User: The target is the DUF2769 domain-containing protein from Methanobrevibacter arboriphilus.
Target sequence: MTEIEFNIENLQKCQCPKCMVQDKSECAQKGFKMLPQIIEEMNKGNMPNPKEIPGIYCATGTTLCKDLNYDETCNCINCQIYFENKLNEKEPGQYYCQNGKTE
Starting binder sequence: QKKKKRKKLIRAFLQIINSILQIIIKIIKSASDKDLEAIAKIAFKILKFLEKILKKFGESPEVRYAKRQTKHVKRVVKRRLKKQ

Predicted structure:
């Protein structure tokens, strides 16, 4: 079973903020603007609810946002987390924001 | 060492393919109704060429990713044409 750690290192590596699927989503972009503050709180030991954090969907599962554009290409192939955890060898293999994390 | 270098080269190539697909979507989305049919014809030629190249690369997980994305973009282009 592959478990992607929900931690500061992976949040900083995550390419979902740069993903065209997320680009025009007001919901996702609001959340990404809050990431620096969320990371600061995590450094203090204040762990957020992973489900409520935008991005890193390979670790947290499907997005709560409903305004993503799934016609856009998936950006996971450009992400270090994807290859470091051998997600290329597993399902769903792309669009974790829509499909959820690996079972 | 050779295996690791070849894997990196294949990943870079597939990332380039994904970038080409992204550009196709951008162009198809921004095309005027007047120009759409001509642009779509070019897009389909590029997409068919990419499918031929990817078929030669076999069935590795990275190639599977690119094949799925190419098929996805084909569906997006077809859908855009129908809305015209």
């Amino acid at each position: 079973m592959t478990e992607i750690e929900f931690n500061i290192e992976n949040l900083q590596k995550c390419q979902c903020p740069k993903c065209m699927v997320q680009d025009k989503s007001e919901c996702a972009q609001k959340g990404f603007k809050m990431l620096p503050q969320i990371i600061e709180e995590m450094n203090k030991g204040n762990m957020p609810n992973p489900k409520e954090i935008p991005g890193i969907y390979c670790a947290t599962g499907t997005t709560l946002c409903k305004d993503l554009n799934y016609d856009e290409t998936c950006n996971c192939i450009n992400c270090q987390i994807y290859f470091e955890n051998k997600l290329n060898e597993k399902e769903p293999g792309q669009y974790y924001c829509q499909n959820g994390k690996t079972e | 060492q050779k295996k690791k270098k070849r894997k990196k080269l294949i990943r870079a190539f597939l990332q380039i393919i994904n970038s080409i697909l992204q550009i196709i979507i951008k162009i198809i989305k921004s095309a005027s109704d007047k120009d759409l049919e001509a642009i779509a014809k070019i897009a389909f030629k590029i997409l068919k060429f990419l499918e031929k190249i990817l078929k030669k690369f076999g069935e590795s997980p990275e190639v599977r990713y690119a094949k799925r994305q190419t098929k996805h973009v084909k569906r997006v282009v077809k859908r855009r044409l129908k809305k015209q």
The structures and the changes in binding discussed here are all computed; none has been measured. Trial 1 applies K5E/Q22E to the starting design, both on helix 1. How does the pair fare?

Reply: The pair is predicted to be harmless, leaving binding about the same, so the starting design remains the current lead. The binder's Lys5 has no steady contact with the target, and neither does Glu5. Gln22 lightly touches target Met20 and Thr73, and Glu22 does the same. Both swaps change charge, but probably too far from any close partner to matter.

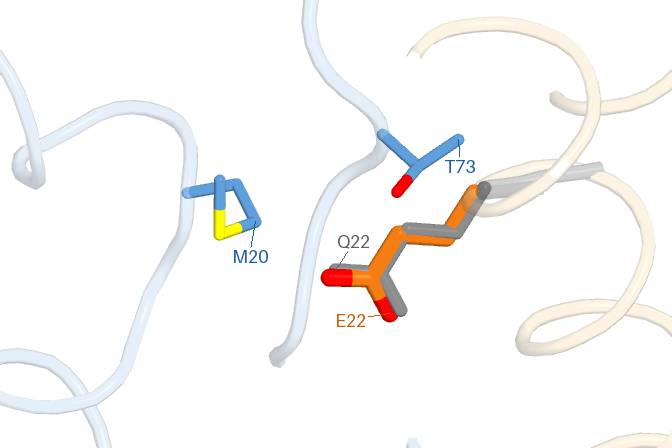
Q22E near target Met20 and Thr73, with the old side chain in gray, the new one in orange and the target in blue. In every panel, a dashed line is a polar contact in that particular model; the text goes by what most predictions agree on, which may be fewer bonds.

User: Trial 2 tries K29R/V73A. Lys29 is on helix 1 and Val73 on helix 3. What is the effect?

Reply: Predicted affinity is much lower, and neither swap is kept. Lys29 forms a salt bridge with target Glu72, and Arg29 still forms it, though it now sits close to the binder's own Lys24, another positive charge. Val73 loses a slight touch on target Thr73 when cut back to Ala. Elsewhere, the binder's His72 loses its hydrogen bond to target Tyr95, while Gln22 gains one to Asn75. Crowding of like charges may contribute, but the contacts don't fully account for so large a drop.

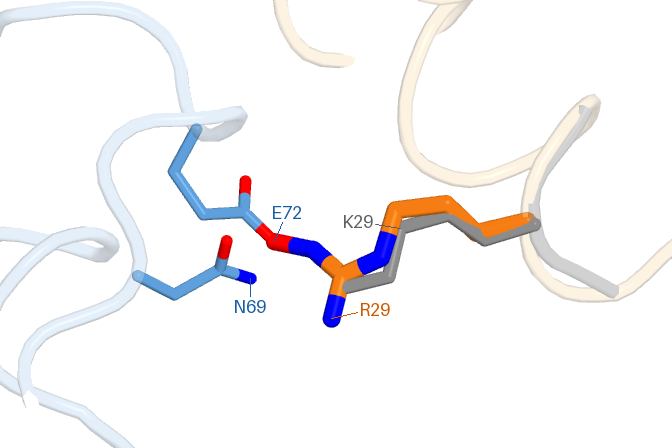
K29R near target Asn69 and Glu72.

User: Trial 3 combines R11P/I25V/E62Q/Q69A, two swaps on helix 1 and two on helix 3. What do the old residues do, and what follows?

Reply: The combination is computed to be strongly unfavorable, and the lead stands. In the lead, Arg11 lies against target Phe83, Ile25 against Glu72, and Glu62 hydrogen-bonds to Asn88. Gln69 hydrogen-bonds to the backbone of Cys74 and to Gln94 and Tyr95. With the swaps in place, the modelled complex is too uncertain to show what replaces these contacts. One likely factor is Ala69, which has no polar group to renew Gln69's hydrogen bonds, but the four can't be separated here.

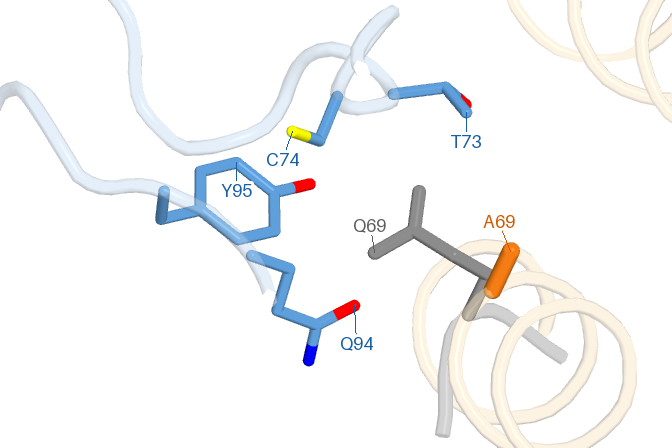
Q69A near target Thr73, Cys74, Gln94 and Tyr95.

User: Trial 4 is a single swap on helix 3, Y65E. What does it do?

Reply: The predicted effect is negative and large, and here one swap accounts for all of it. Tyr65 sits against target Cys74, Ile77, Tyr82 and Gln94, and also hydrogen-bonds to the backbone of Cys74, Cys76 and Ile77. With Glu65, the model finds no dependable placement for the binder. Glu has no aromatic ring and brings a negative charge, which probably suits this partly greasy surface poorly.

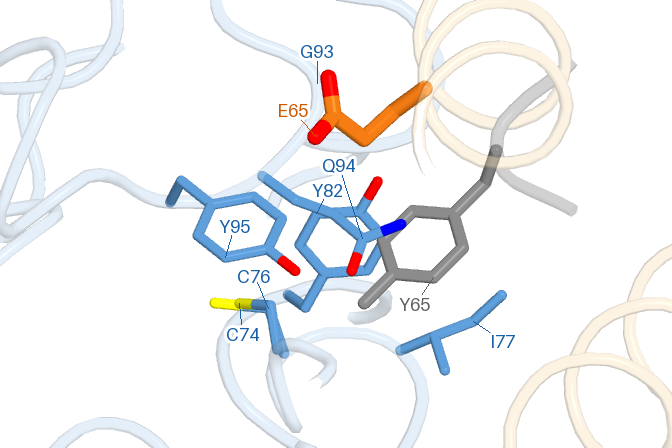
Y65E near target Cys74, Cys76, Ile77, Tyr82, Gly93, Gln94 and Tyr95.

User: Trial 5 goes back to the current lead and makes Q15K/E62Q/Q69E/R79S. How does that turn out?

Reply: It is predicted to bind far worse, so all four are dropped. Gln15, on helix 1, hydrogen-bonds to the backbone of target Ile77. On helix 3, Glu62 and Gln69 make the hydrogen bonds described in trial 3, and Arg79 forms a salt bridge with Asp71. No reliable new contacts can be read from the model. Ser79 has no charge to offer Asp71, which may be part of the loss, though the trial doesn't isolate it.

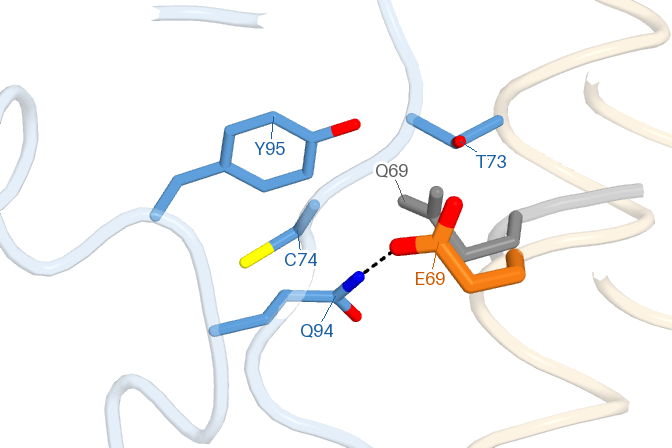
Q69E near target Thr73, Cys74, Gln94 and Tyr95.

User: Trial 6 brings in larger rings with L14Y/P61H/Y65W/H72W. Where do these residues sit, and what is the result?

Reply: The set is predicted to be very harmful, and the lead is unchanged. Leu14, on helix 1, only grazes target Ile77. The others are on helix 3: Pro61 lies on Asn88 and Glu89, Tyr65 fills the site seen in trial 4, and His72 hydrogen-bonds to the backbone of Tyr70 and Asp71 and to Tyr95. The new arrangement can't be modelled with any certainty. The added bulk may be hard to fit, but which swap does the damage is unknown.

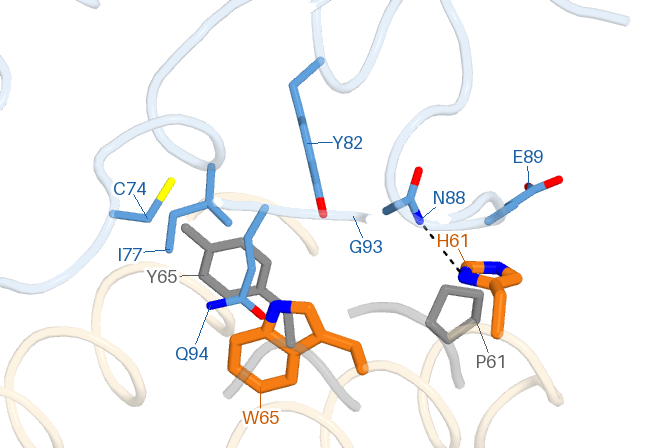
Y65W and P61H near target Cys74, Ile77, Tyr82, Asn88, Glu89, Gly93 and Gln94.

User: Trial 7 makes only E62D, near the start of helix 3. Does one carbon matter?

Reply: Yes: it is predicted to bind better, and E62D joins the current lead. Glu62 hydrogen-bonds to target Asn88, and Asp62 keeps that bond. The negative charge is kept too, so the gain may come from the shorter side chain fitting more neatly, though the listed contacts don't show it directly.

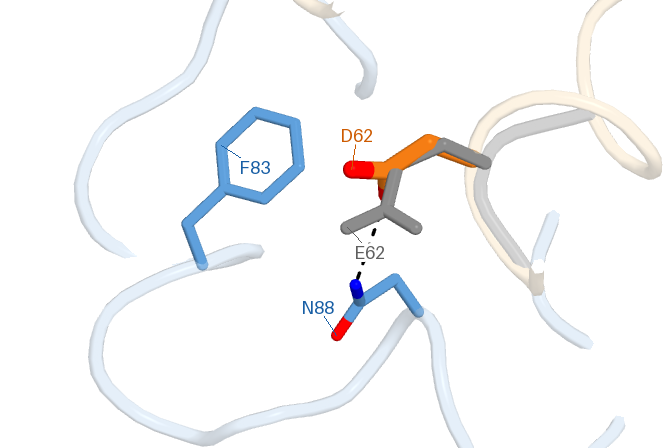
E62D near target Phe83 and Asn88.

User: On that new lead, trial 8 makes I23Q/Y65F. Ile23 is on helix 1 with no steady target contact. What happens when Tyr65 loses its hydroxyl?

Reply: The pair is computed to be favorable, and both swaps are carried forward. Phe65 gives up the side chain's hydrogen bonds to the backbone of target Cys74, Cys76 and Ile77, and the residue's own backbone hydrogen bond to Gln94 goes too. It still lies against Cys74, Cys76, Ile77, Tyr82 and Gln94. The ring therefore seems to matter more here than the hydroxyl, although I23Q, which touches nothing on the target before or after, could share the credit.

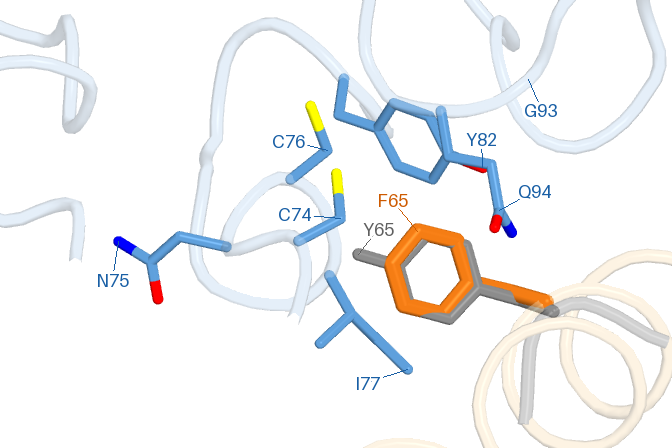
Y65F near target Cys74, Asn75, Cys76, Ile77, Tyr82, Gly93 and Gln94.

User: Trial 9 pairs Q15E with F65L, so position 65 stays greasy but loses its ring. How does it compare with the current lead?

Reply: Much worse, according to the prediction, and Gln15 and Phe65 stay. Gln15 hydrogen-bonds to the backbone of target Ile77 and rests on that residue, while Phe65 covers the patch from Cys74 to Tyr82. The model offers no trustworthy contacts for Glu15 or Leu65. Leu lacks the flat aromatic face of Phe, a plausible weakness, but Q15E adds a negative charge at the same time and may be equally to blame.

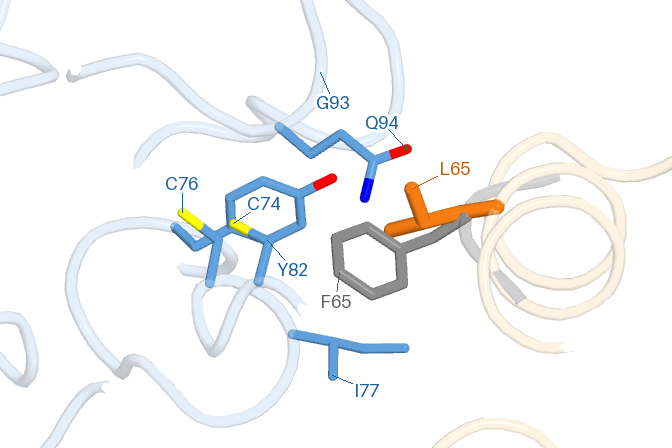
F65L near target Cys74, Cys76, Ile77, Tyr82, Gly93 and Gln94.

User: Trial 10 makes four positions greasy or keeps them so: R11L/Q15L/F65I/Q69M. Does that help?

Reply: No, the predicted effect is strongly negative, and none is kept. This time the contacts can be read. Leu11 still rests on target Phe83, and Leu15 on Ile77, but without Gln15's hydrogen bond. Met69 stays against Thr73, Cys74 and Tyr95 yet loses all of Gln69's hydrogen bonds. Ile65 reaches only Gly93 and Gln94. Nearby, the binder's Asn18 also loses its hydrogen bond to the backbone of Cys74. Greasy side chains can't replace those polar bonds, which probably explains part of the loss.

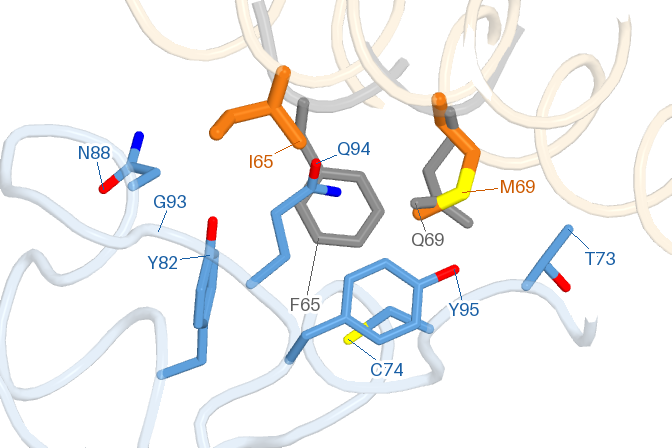
F65I and Q69M near target Thr73, Cys74, Tyr82, Asn88, Gly93, Gln94 and Tyr95.

User: Trial 11 tests N18A/I25L/R64K/F65L on the current lead. What is at stake at each site?

Reply: The group is predicted to be very harmful, and the lead holds. On helix 1, Asn18 hydrogen-bonds to the backbone of target Cys74 and touches Ile77, while Ile25 makes only light contact with Asp71, Glu72 and Thr73. On helix 3, Arg64 hydrogen-bonds to the backbone of Asn88, and Phe65 fills its usual patch. No new contacts can be trusted. Ala18 can't make a side-chain hydrogen bond, one probable cost among four changes.

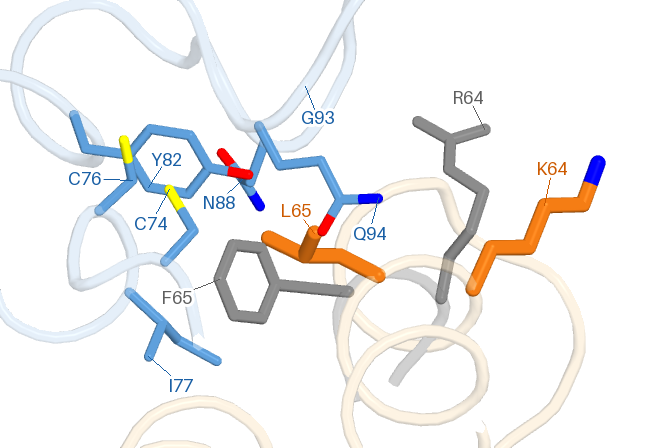
F65L and R64K near target Cys74, Cys76, Ile77, Tyr82, Asn88, Gly93 and Gln94.

User: Trial 12 is L14I/N18L/D62N/H72T. How does this mix do?

Reply: It is computed to be highly unfavorable, so nothing changes in the lead. Leu14 contributes only a faint touch on target Ile77. Asn18 and Asp62 hydrogen-bond to the target, to the Cys74 backbone and to Asn88. His72 bonds to the backbone of Tyr70 and Asp71 and to Tyr95. The model is too unsure to show what the new residues do. Leu18 is nonpolar and can't renew Asn18's bond, which may weigh on the result, but the blame can't be divided.

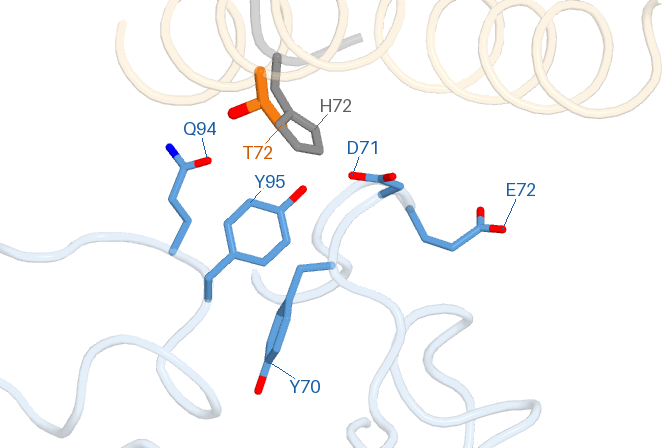
H72T near target Tyr70, Asp71, Glu72, Gln94 and Tyr95.

User: Trial 13 repeats D62N, this time with V76A, also on helix 3. What is the outcome?

Reply: The pair is predicted to bind worse, a plain loss rather than a large one, and Asp62 and Val76 remain. Asn62 keeps the hydrogen bond to target Asn88, and Ala76 still touches Asp71. The binder's Ile25 and His72 even gain contact with Glu72 and Tyr95. The contacts therefore don't explain the drop. Losing the negative charge at 62 or some bulk at 76 could each play a part.

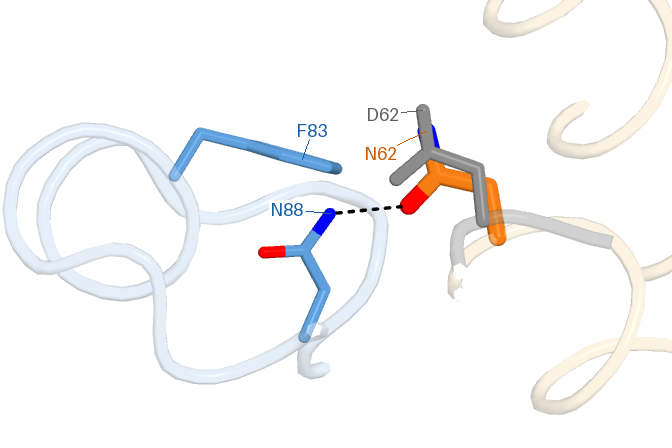
D62N near target Phe83 and Asn88.

User: Trial 14 makes I25V alone, on helix 1. Is there any change?

Reply: Practically none: the swap is predicted to be harmless, and the lead keeps Ile25. Ile25 lightly touches target Asp71, Glu72 and Thr73, while Val25 settles against Glu72. The two side chains are both greasy and close in size, which fits the neutral result.

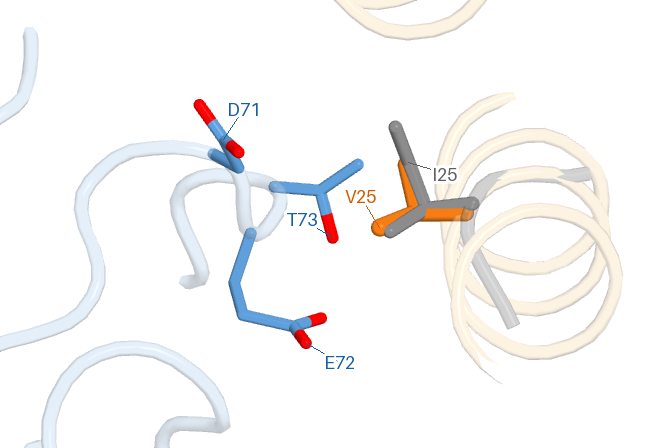
I25V near target Asp71, Glu72 and Thr73.

User: Trial 15 changes S60A, in the loop just before helix 3. Ser60 has no steady target contact, so what does the prediction say?

Reply: Predicted affinity is far lower, and Ser60 stays. Ala60 doesn't contact the target either, and the only listed loss is Gln22 moving off target Met20, which seems too little to explain the result. The missing polar hydroxyl might matter within the binder itself, but the contacts can't confirm that.

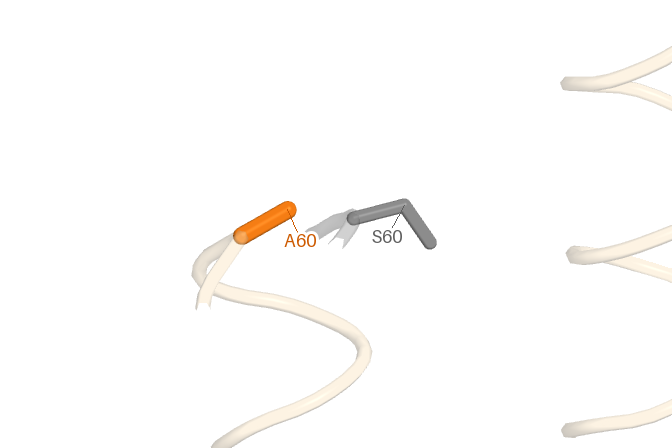
S60A in the binder's loop, with no target residue close enough to be drawn.

User: Trial 16 combines L14A with three helix 2 swaps, L50M/K52R/F57Q. What follows?

Reply: The combination is predicted to be helpful, and all four swaps enter the current lead. Leu14 only skims target Ile77, whereas the smaller Ala14 rests firmly against it, and the binder's Asp62 now touches Ile77 as well. Positions 50, 52 and 57 make no steady target contact before or after. A closer fit around Ile77 may be behind the gain, but the helix 2 swaps could also contribute.

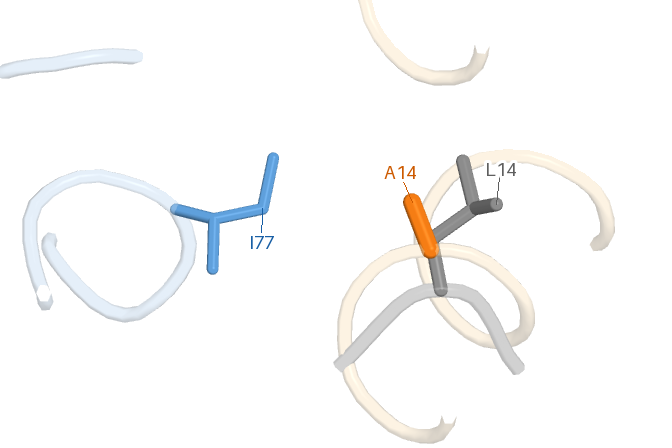
L14A near target Ile77.

User: Trial 17 makes K3P/K83A, close to the two ends of the chain. What is the effect?

Reply: The predicted effect is neutral, and the lead is left as it is. Neither lysine has a steady target contact, nor do Pro3 and Ala83. With no partner at either site, there is little for the swaps to disturb.

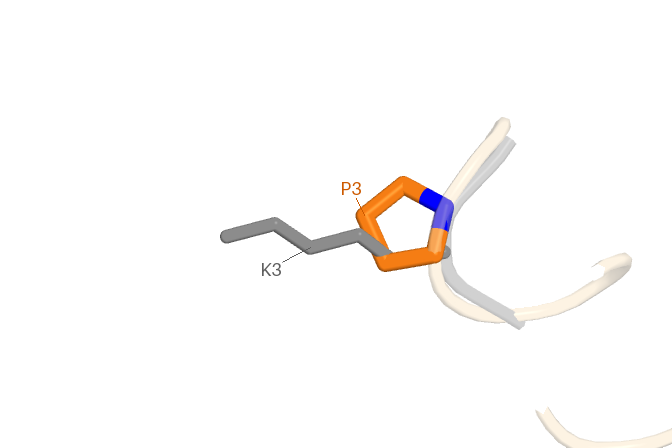
K3P near the start of the binder, with no target residue close enough to be drawn.

User: Trial 18 returns to K5E, now with K41R on helix 2. How does it compare?

Reply: Binding is predicted to be about the same, so neither swap is adopted. Positions 5 and 41 stay clear of the target. Ala14 loses its contact with target Ile77, and Gln22 its contact with Met20, yet the outcome barely moves, so those two touches may be worth little on their own.

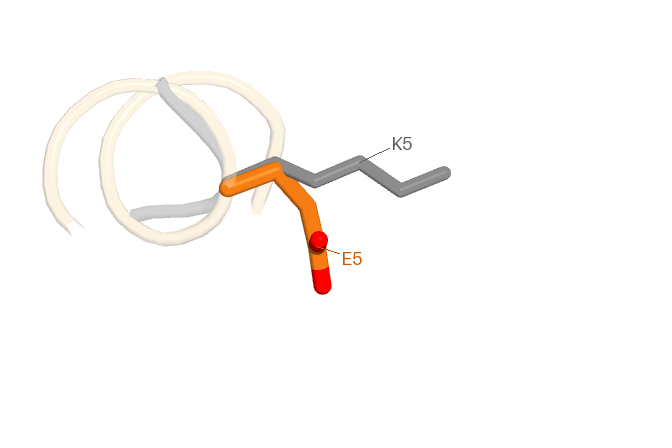
K5E on helix 1, with no target residue close enough to be drawn.

User: Which design is the overall best, and how does it compare with the start?

Reply: It is the lead set in trial 16, carrying L14A/I23Q/L50M/K52R/F57Q/E62D/Y65F. It is predicted to bind far better than the starting design.
Best design sequence: QKKKKRKKLIRAFAQIINSILQQIIKIIKSASDKDLEAIAKIAFKILKFMERILKKQGESPDVRFAKRQTKHVKRVVKRRLKKQ

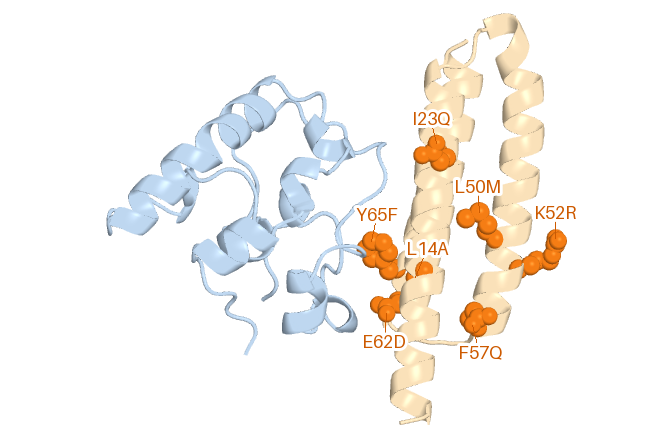
The whole final complex, with the target in pale blue, the binder in pale orange and the side chains that differ from the start as orange spheres.

User: What, then, does this target want from a binder?

Reply: The predictions favor an aromatic ring at 65, set against target Cys74, Ile77, Tyr82 and Gln94. Phe is the best choice seen; Glu alone is very harmful, and Trp, Leu and Ile appear only in losing combinations. At 62 they favor a short acid, Asp, facing Asn88.

Around these, polar side chains hold the target's loops: Gln15 and Asn18 on helix 1, Gln69 and His72 on helix 3. Every combination that replaces one of them does much worse, though none is tested alone, so keeping them is the cautious choice. Positive charges suit the acidic spots: Lys29 for Glu72, Arg68 for Glu91 and Arg79 for Asp71. Arg68 is never varied, and K29R, tested with V73A, suggests that matching charge may not be enough.

A small Ala at 14 looks suitable beside Ile77, and Ile or Val serves equally well at 25. Ser60 is best left alone despite touching nothing. Positions 3, 5, 41 and 83 tolerate the swaps tried. What to avoid is a negative charge at 65 and, more tentatively, trading the hydrogen-bonding residues for greasy ones.